The target is a SAM domain-containing protein from Protostomia.

Target sequence: MHVAPAAARCAEPSQWSIEEVVQHISDTDTGLGAYLDLFRRHEIDGKAFLLLNSEMMMKYMGLKLGPVLKLCNIIEKLRARLK

Starting binder sequence: HNNSISDAEAIKILKEILKEAKKVMKKLLKLEAKYIGKFEAKLKELKLHVEALQAESKEALAKGEGLPQAAADNKETLGMVKERVAKFEEEAKQ

Predicted complex (target, then binder):
Amino acid sequence: MHVAPAAARCAEPSQWSIEEVVQHISDTDTGLGAYLDLFRRHEIDGKAFLLLNSEMMMKYMGLKLGPVLKLCNIIEKLRARLK
Amino acid sequence: HNNSISDAEAIKILKEILKEAKKVMKKLLKLEAKYIGKFEAKLKELKLHVEALQAESKEALAKGEGLPQAAADNKETLGMVKERVAKFEEEAKQ
Repeated sequence: MHVAPAAARCAEPSQWSIEEVVQHISDTDTGLGAYLDLFRRHEIDGKAFLLLNSEMMMKYMGLKLGPVLKLCNIIEKLRARLK
Repeated sequence: HNNSISDAEAIKILKEILKEAKKVMKKLLKLEAKYIGKFEAKLKELKLHVEALQAESKEALAKGEGLPQAAADNKETLGMVKERVAKFEEEAKQ
């Protein structure tokens, strides 16, 4: 497993690589560590991450509701940073 | 320490979560009737969350394994669902 330094992350979330998305999730909520490989397997980069909704995460990624709501909070905060 | 509760206590918690989820769904249906023609996507999403919590809690009760952890997780999730519904209600009044 390869871990990039947090300081290398692009300022624009829509331009994040898959690993930059994974690093952001890990940095924001350490309790979501069990789900990081799922984002790699589904190839969720920054553009895809910003488009996810709770239905997609539950139905197509197989996540339980609790983790989904935590991820929704992260995504909503990232969307709020965009104009 | 979340894992120290008995199975009997966990079952009680999961059943209470199901009771509370029914109350939240009733509230969502009243909000839907009040704001008919508005907020359809958000209300659909919130109902999906309540339904998922109910399904996960029923599954834990039926399986009978990992009850203390399921009760703790789903109690936290219930709190998040209630918070999202309350936020929606506050925003919809504006």

Nothing here has been tested experimentally: the structures and all changes in binding are computed predictions.

## Variant 1: His1Asn

Replacing the binder's first residue, His1, with asparagine improves predicted binding. Neither side chain makes steady contact with the target from this terminal loop, so the interface does not explain the gain. The edit becomes part of the baseline, the best design so far, on which the next variant is built.

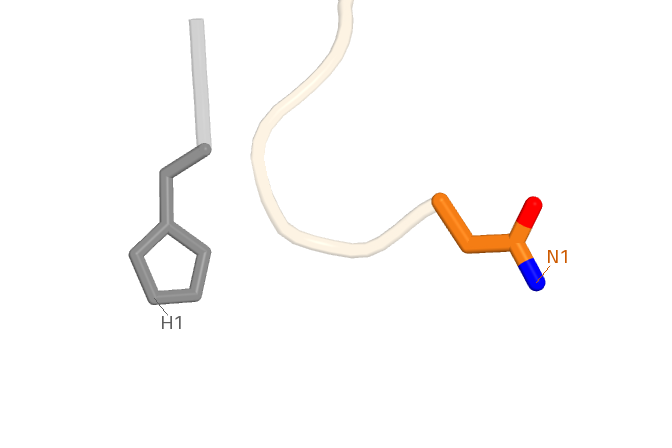
His1Asn, with the earlier binder superposed on the new pose and no target residue close enough to draw; close-ups show old side chains in gray, new ones in orange and target residues in blue. Each close-up shows one of several predicted models, with close polar atoms joined by dashes; only those that persist from model to model count as bonds in the text.

## Variant 2: Lys93Ala

With Lys93Ala, computed binding goes down. This position near the end of binder helix 3 has no lasting target contact before or after the edit, leaving the cause unclear. Lys93 is kept.

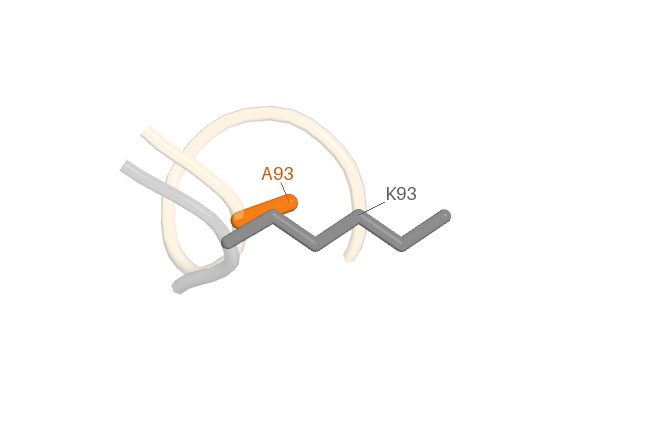
Lys93Ala, with no target residue close enough to draw.

## Variant 3: Glu76Gly

The binder edit Glu76Gly, in helix 3, reduces predicted binding. The glutamate forms a salt bridge with target Lys70 that glycine cannot make, and binder Met80 also stops packing against that lysine. Binder Lys42 gains a salt bridge to the target's own Glu76, and binder Leu48 now touches target Ser54, but these apparently do not compensate. The baseline keeps its glutamate.

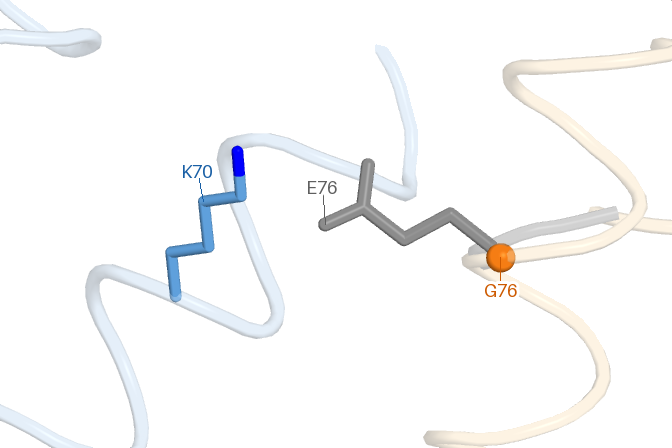
Binder Glu76Gly beside target Lys70.

## Variant 4: Ala52Phe

Computed binding goes down when Ala52, in binder helix 2, becomes phenylalanine. Both side chains lie against target Met58 and Leu65, so the ring finds no new partner. This hydrophobic patch may leave room for a methyl group but accommodate a bulky aromatic poorly. Alanine stays.

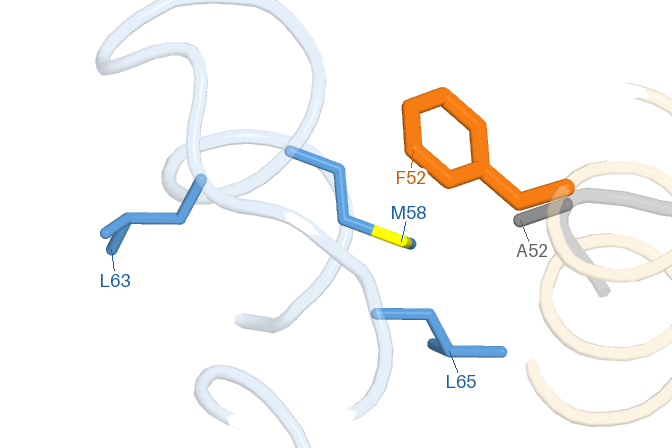
Ala52Phe with target Met58, Leu63 and Leu65.

## Variant 5: Arg84Val

Arg84Val reduces predicted binding. From binder helix 3, the arginine rests on target Leu69, hydrogen-bonds to Asn73 and forms a salt bridge with target Glu76. Valine is short and uncharged, and the variant cannot be placed on the target with confidence. The loss of arginine's reach and polar tip is a likely cause, and the edit is dropped.

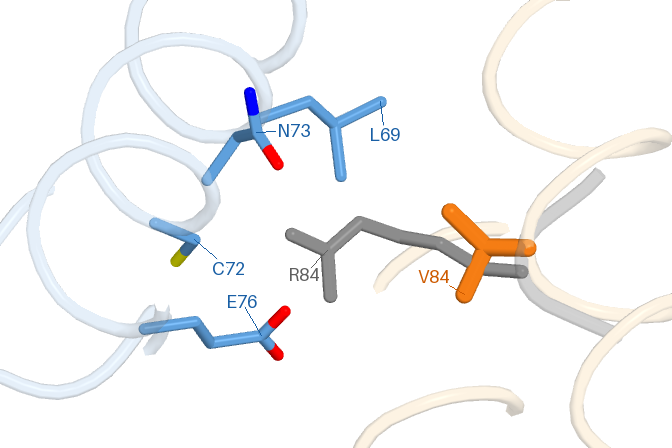
Arg84Val with target Leu69, Cys72, Asn73 and Glu76.

## Variant 6: Lys42Val

Predicted binding is reduced by Lys42Val, in binder helix 2. Neither residue holds a steady target contact, but packing shifts elsewhere: binder Leu48 takes over from His49 against target Ser54, and binder Met80 leaves target Gly66. The effect may be indirect, perhaps because β-branched valine suits a helix less well. Lys42 remains.

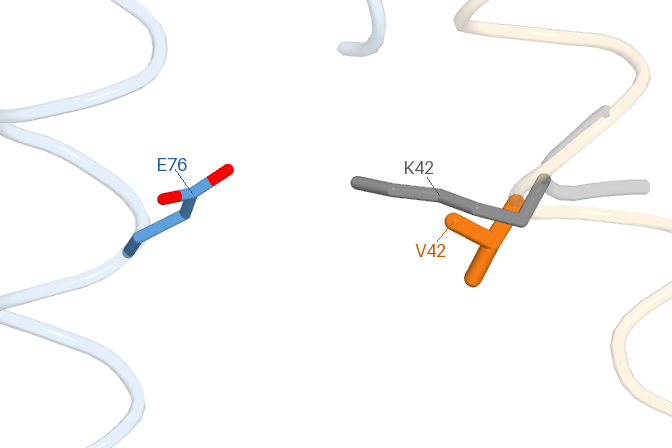
Lys42Val with target Glu76.

## Variant 7: Glu76Lys

Reversing the binder's charge with Glu76Lys makes computed binding go down. The salt bridge to target Lys70 disappears, and the new lysine finds no stable partner. Binder Met80 also loses contact with target Gly66, while Leu48 gains one with target Ser54. Together with the glycine variant, this suggests that an acidic side chain belongs opposite Lys70. The baseline stands.

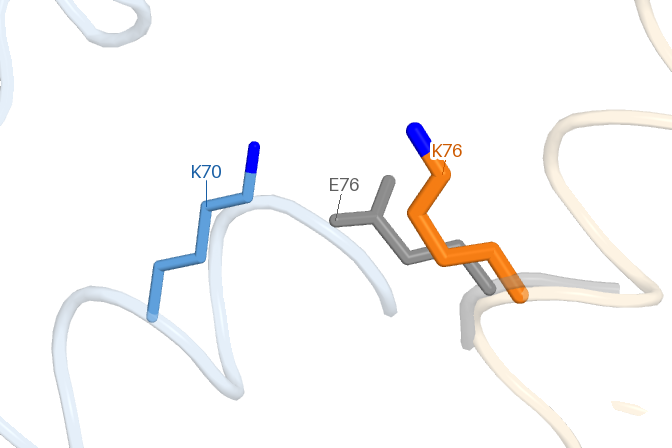
Binder Glu76Lys beside target Lys70.

## Variant 8: Glu56Arg

Glu56Arg sharply reduces predicted binding. In the baseline, this helix 2 glutamate packs against target Lys64 and Leu65 and accepts a hydrogen bond from the Leu65 backbone. With arginine, no reliable pose emerges. Its side chain cannot accept that bond and would bring positive charge close to Lys64, either of which could account for the loss. Glu56 is retained.

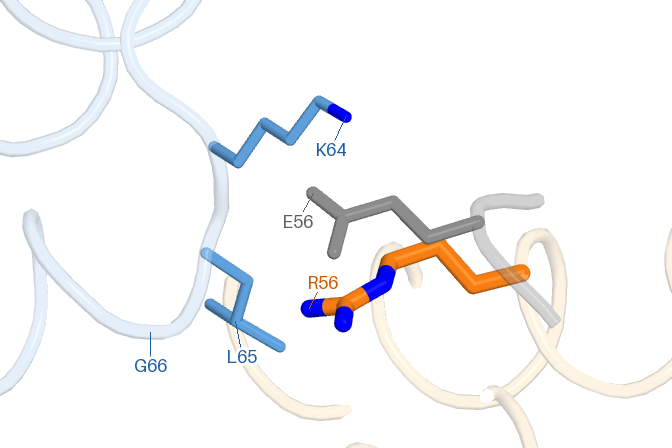
Glu56Arg with target Lys64, Leu65 and Gly66.

## Variant 9: Arg84Ile

With Arg84Ile, computed binding goes down steeply. As with valine, the binder's placement becomes uncertain. Isoleucine could in principle pack on target Leu69, but it offers nothing to target Asn73 or Glu76, so hydrophobicity alone seems insufficient here. The edit is discarded.

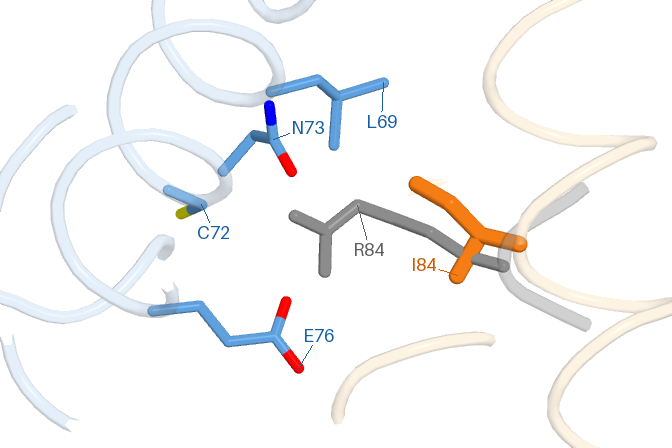
Arg84Ile with target Leu69, Cys72, Asn73 and Glu76.

## Variant 10: Arg84Tyr

Predicted binding is greatly reduced by Arg84Tyr. Again there is no dependable model of the complex. Tyrosine is long and can hydrogen-bond, but its rigid, neutral ring is probably a poor substitute for a flexible chain that ends in a positive charge beside target Glu76. Arginine stays.

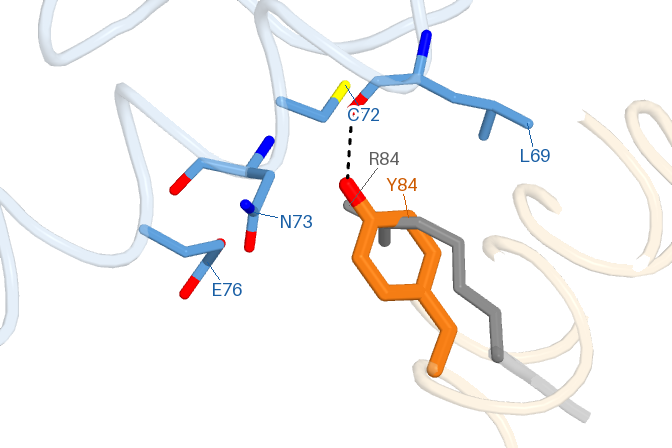
Arg84Tyr with target Leu69, Cys72, Asn73 and Glu76.

## Variant 11: Glu45Lys

Computed binding goes down with Glu45Lys, in binder helix 2. The glutamate hydrogen-bonds to target Ser54, whereas lysine only grazes it. A carboxylate may be the better partner for the serine hydroxyl, and the baseline keeps Glu45.

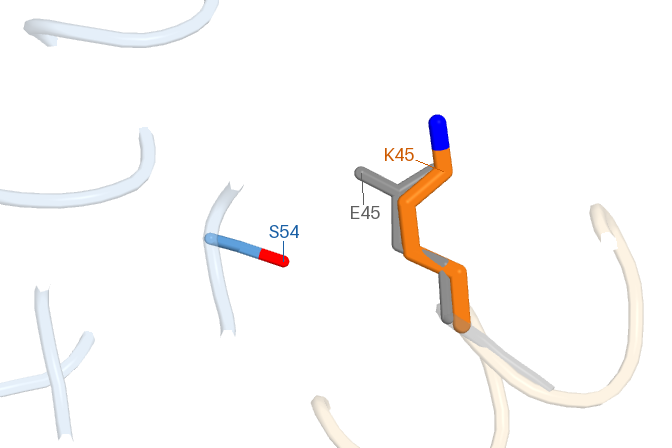
Glu45Lys beside target Ser54.

## Variant 12: Arg84Lys

The conservative edit Arg84Lys reduces predicted binding. Lysine still packs on target Leu69, but both the hydrogen bond to Asn73 and the salt bridge to target Glu76 are gone. Positive charge alone thus appears inadequate. All the substitutions at this position point to arginine's longer reach and broad guanidinium group, which can engage neighboring polar residues at once. Arg84 is kept.

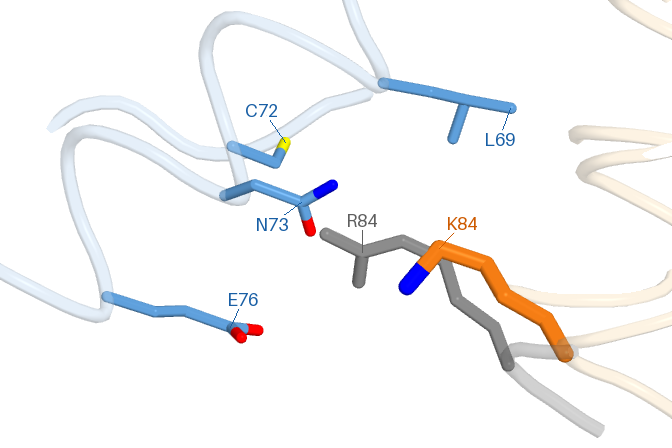
Arg84Lys with target Leu69, Cys72, Asn73 and Glu76.

## Variant 13: Leu53Met

Leu53Met causes a large reduction in predicted binding. The leucine, in binder helix 2, makes only marginal contact with target Leu65, yet the methionine variant has no trustworthy pose. So light a contact does not explain the drop, though leucine may help hold the binder's helices in register. The edit is not carried forward.

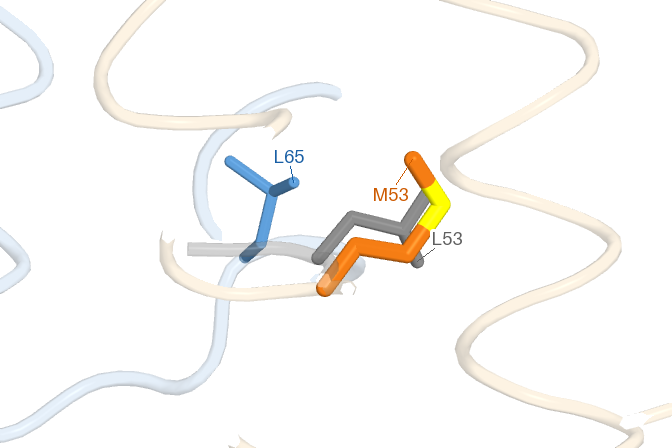
Leu53Met beside target Leu65, with the variant superposed on the earlier design's pose.

## Variant 14: Lys19Ala

Lys19Ala greatly improves predicted binding. The position lies in binder helix 1, and neither residue contacts the target consistently. Alanine favors helices and might stabilize the binder's fold, but the contacts provide no evidence for this. The edit joins His1Asn in the baseline.

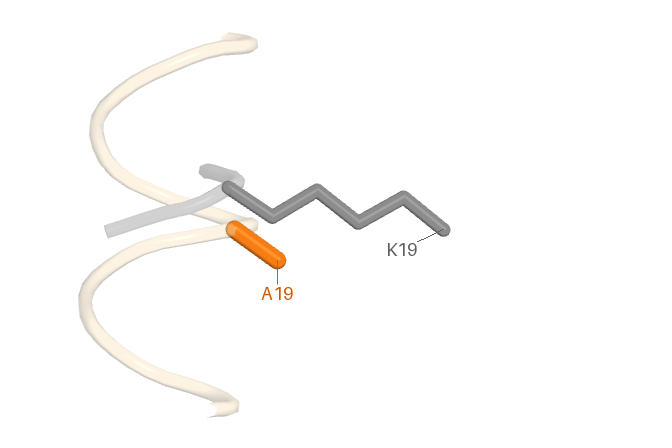
Lys19Ala, with no target residue close enough to draw.

## Variant 15: His49Asn

With His49Asn, in binder helix 2, computed binding goes down. Histidine hydrogen-bonds to target Ser54 and packs against Ser54, Leu65 and Leu69. Asparagine preserves the hydrogen bond but retains only the packing on Leu65. Binder Leu48 also loses target Met58, and binder Arg84 loses its bond to target Asn73. The ring therefore seems to matter for its shape as well as its polarity, and His49 stays.

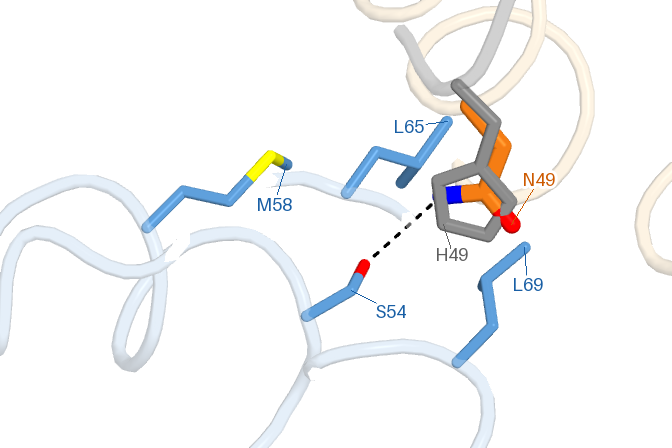
His49Asn with target Ser54, Met58, Leu65 and Leu69.

## Variant 16: Glu45His

Predicted binding is strongly reduced by Glu45His. In the current baseline, the glutamate merely brushes target Ser54, and histidine makes no steady contact at all. That difference is too small to explain the outcome. Both lysine and histidine remove a negative charge, which may matter for the binder's fold or its electrostatic match to the target. Glutamate is retained.

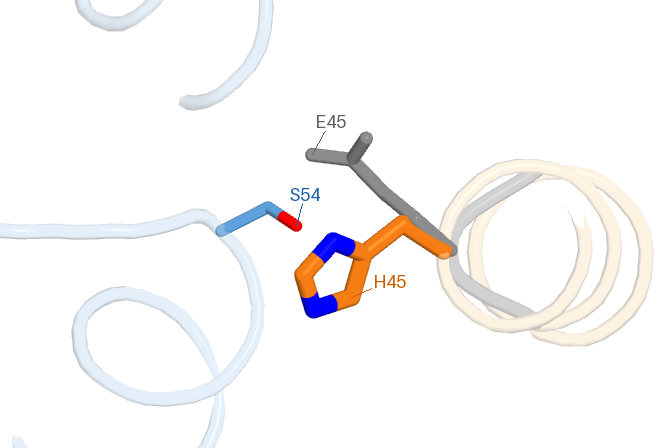
Glu45His beside target Ser54.

## Variant 17: Ile36Ala

Computed binding goes up with Ile36Ala. This binder loop residue has no persistent target contact in either form, so the gain has no evident source at the interface. The edit is adopted.

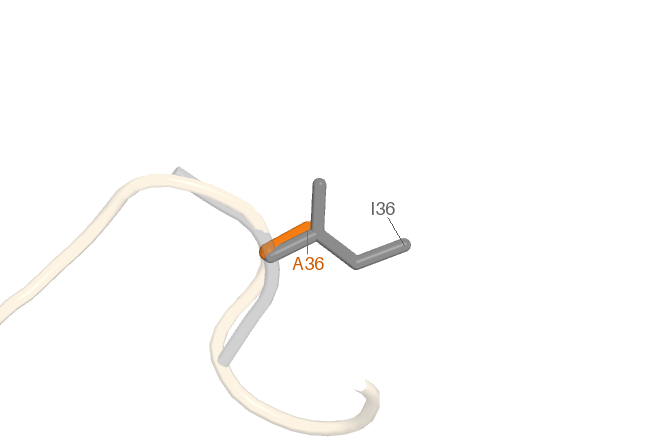
Ile36Ala, with no target residue close enough to draw.

## The resulting design

The best design combines His1Asn, Lys19Ala and Ile36Ala, and its predicted binding is greatly improved over the start.

Final binder sequence: NNNSISDAEAIKILKEILAEAKKVMKKLLKLEAKYAGKFEAKLKELKLHVEALQAESKEALAKGEGLPQAAADNKETLGMVKERVAKFEEEAKQ

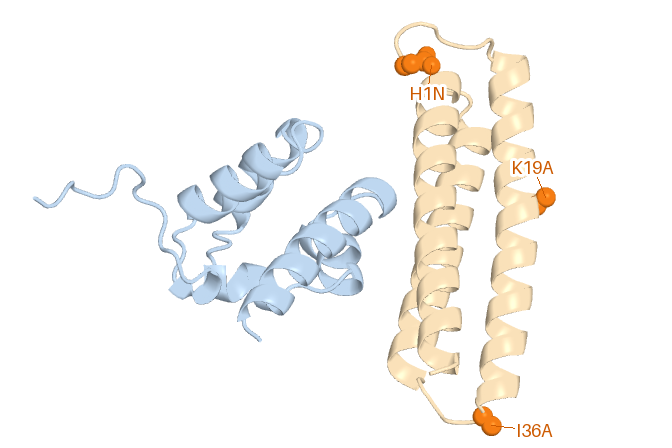
The final complex, with the target in pale blue, the binder in pale orange and the side chains that differ from the start as orange spheres.

The interface is modelled with confidence and is nearly the original one, as all the retained edits lie outside it. The predictions favor keeping the contact faces of binder helices 2 and 3 and exploring elsewhere, although edits at Lys42 and Lys93 show that positions without steady contacts can also be sensitive.

On helix 2, the favored arrangement places Leu48 against target Glu55 and Met58, a small Ala52 against Met58 and Leu65, and the His49 ring across Ser54, Leu65 and Leu69. Glu56 supplies an acceptor for the target's Leu65 backbone, beside Lys64. On helix 3, Thr77 covers target Leu65 and Gly66, while Met80 lies over Gly66, Leu69 and Lys70. Binder Glu76 pairs with target Lys70, and Arg84 spans target Leu69, Asn73 and Glu76. Positions 48, 77 and 80 are never varied, so their support comes from contacts alone.

The predictions disfavor aromatic bulk at binder position 52, a smaller amide at 49, methionine at 53, loss of the acidic side chains at 45, 56 or 76, and every tested replacement for Arg84. This target appears to want close packing over Met58, Leu65 and Leu69, bordered by acidic groups facing its lysines and an arginine reaching its Asn73 and Glu76.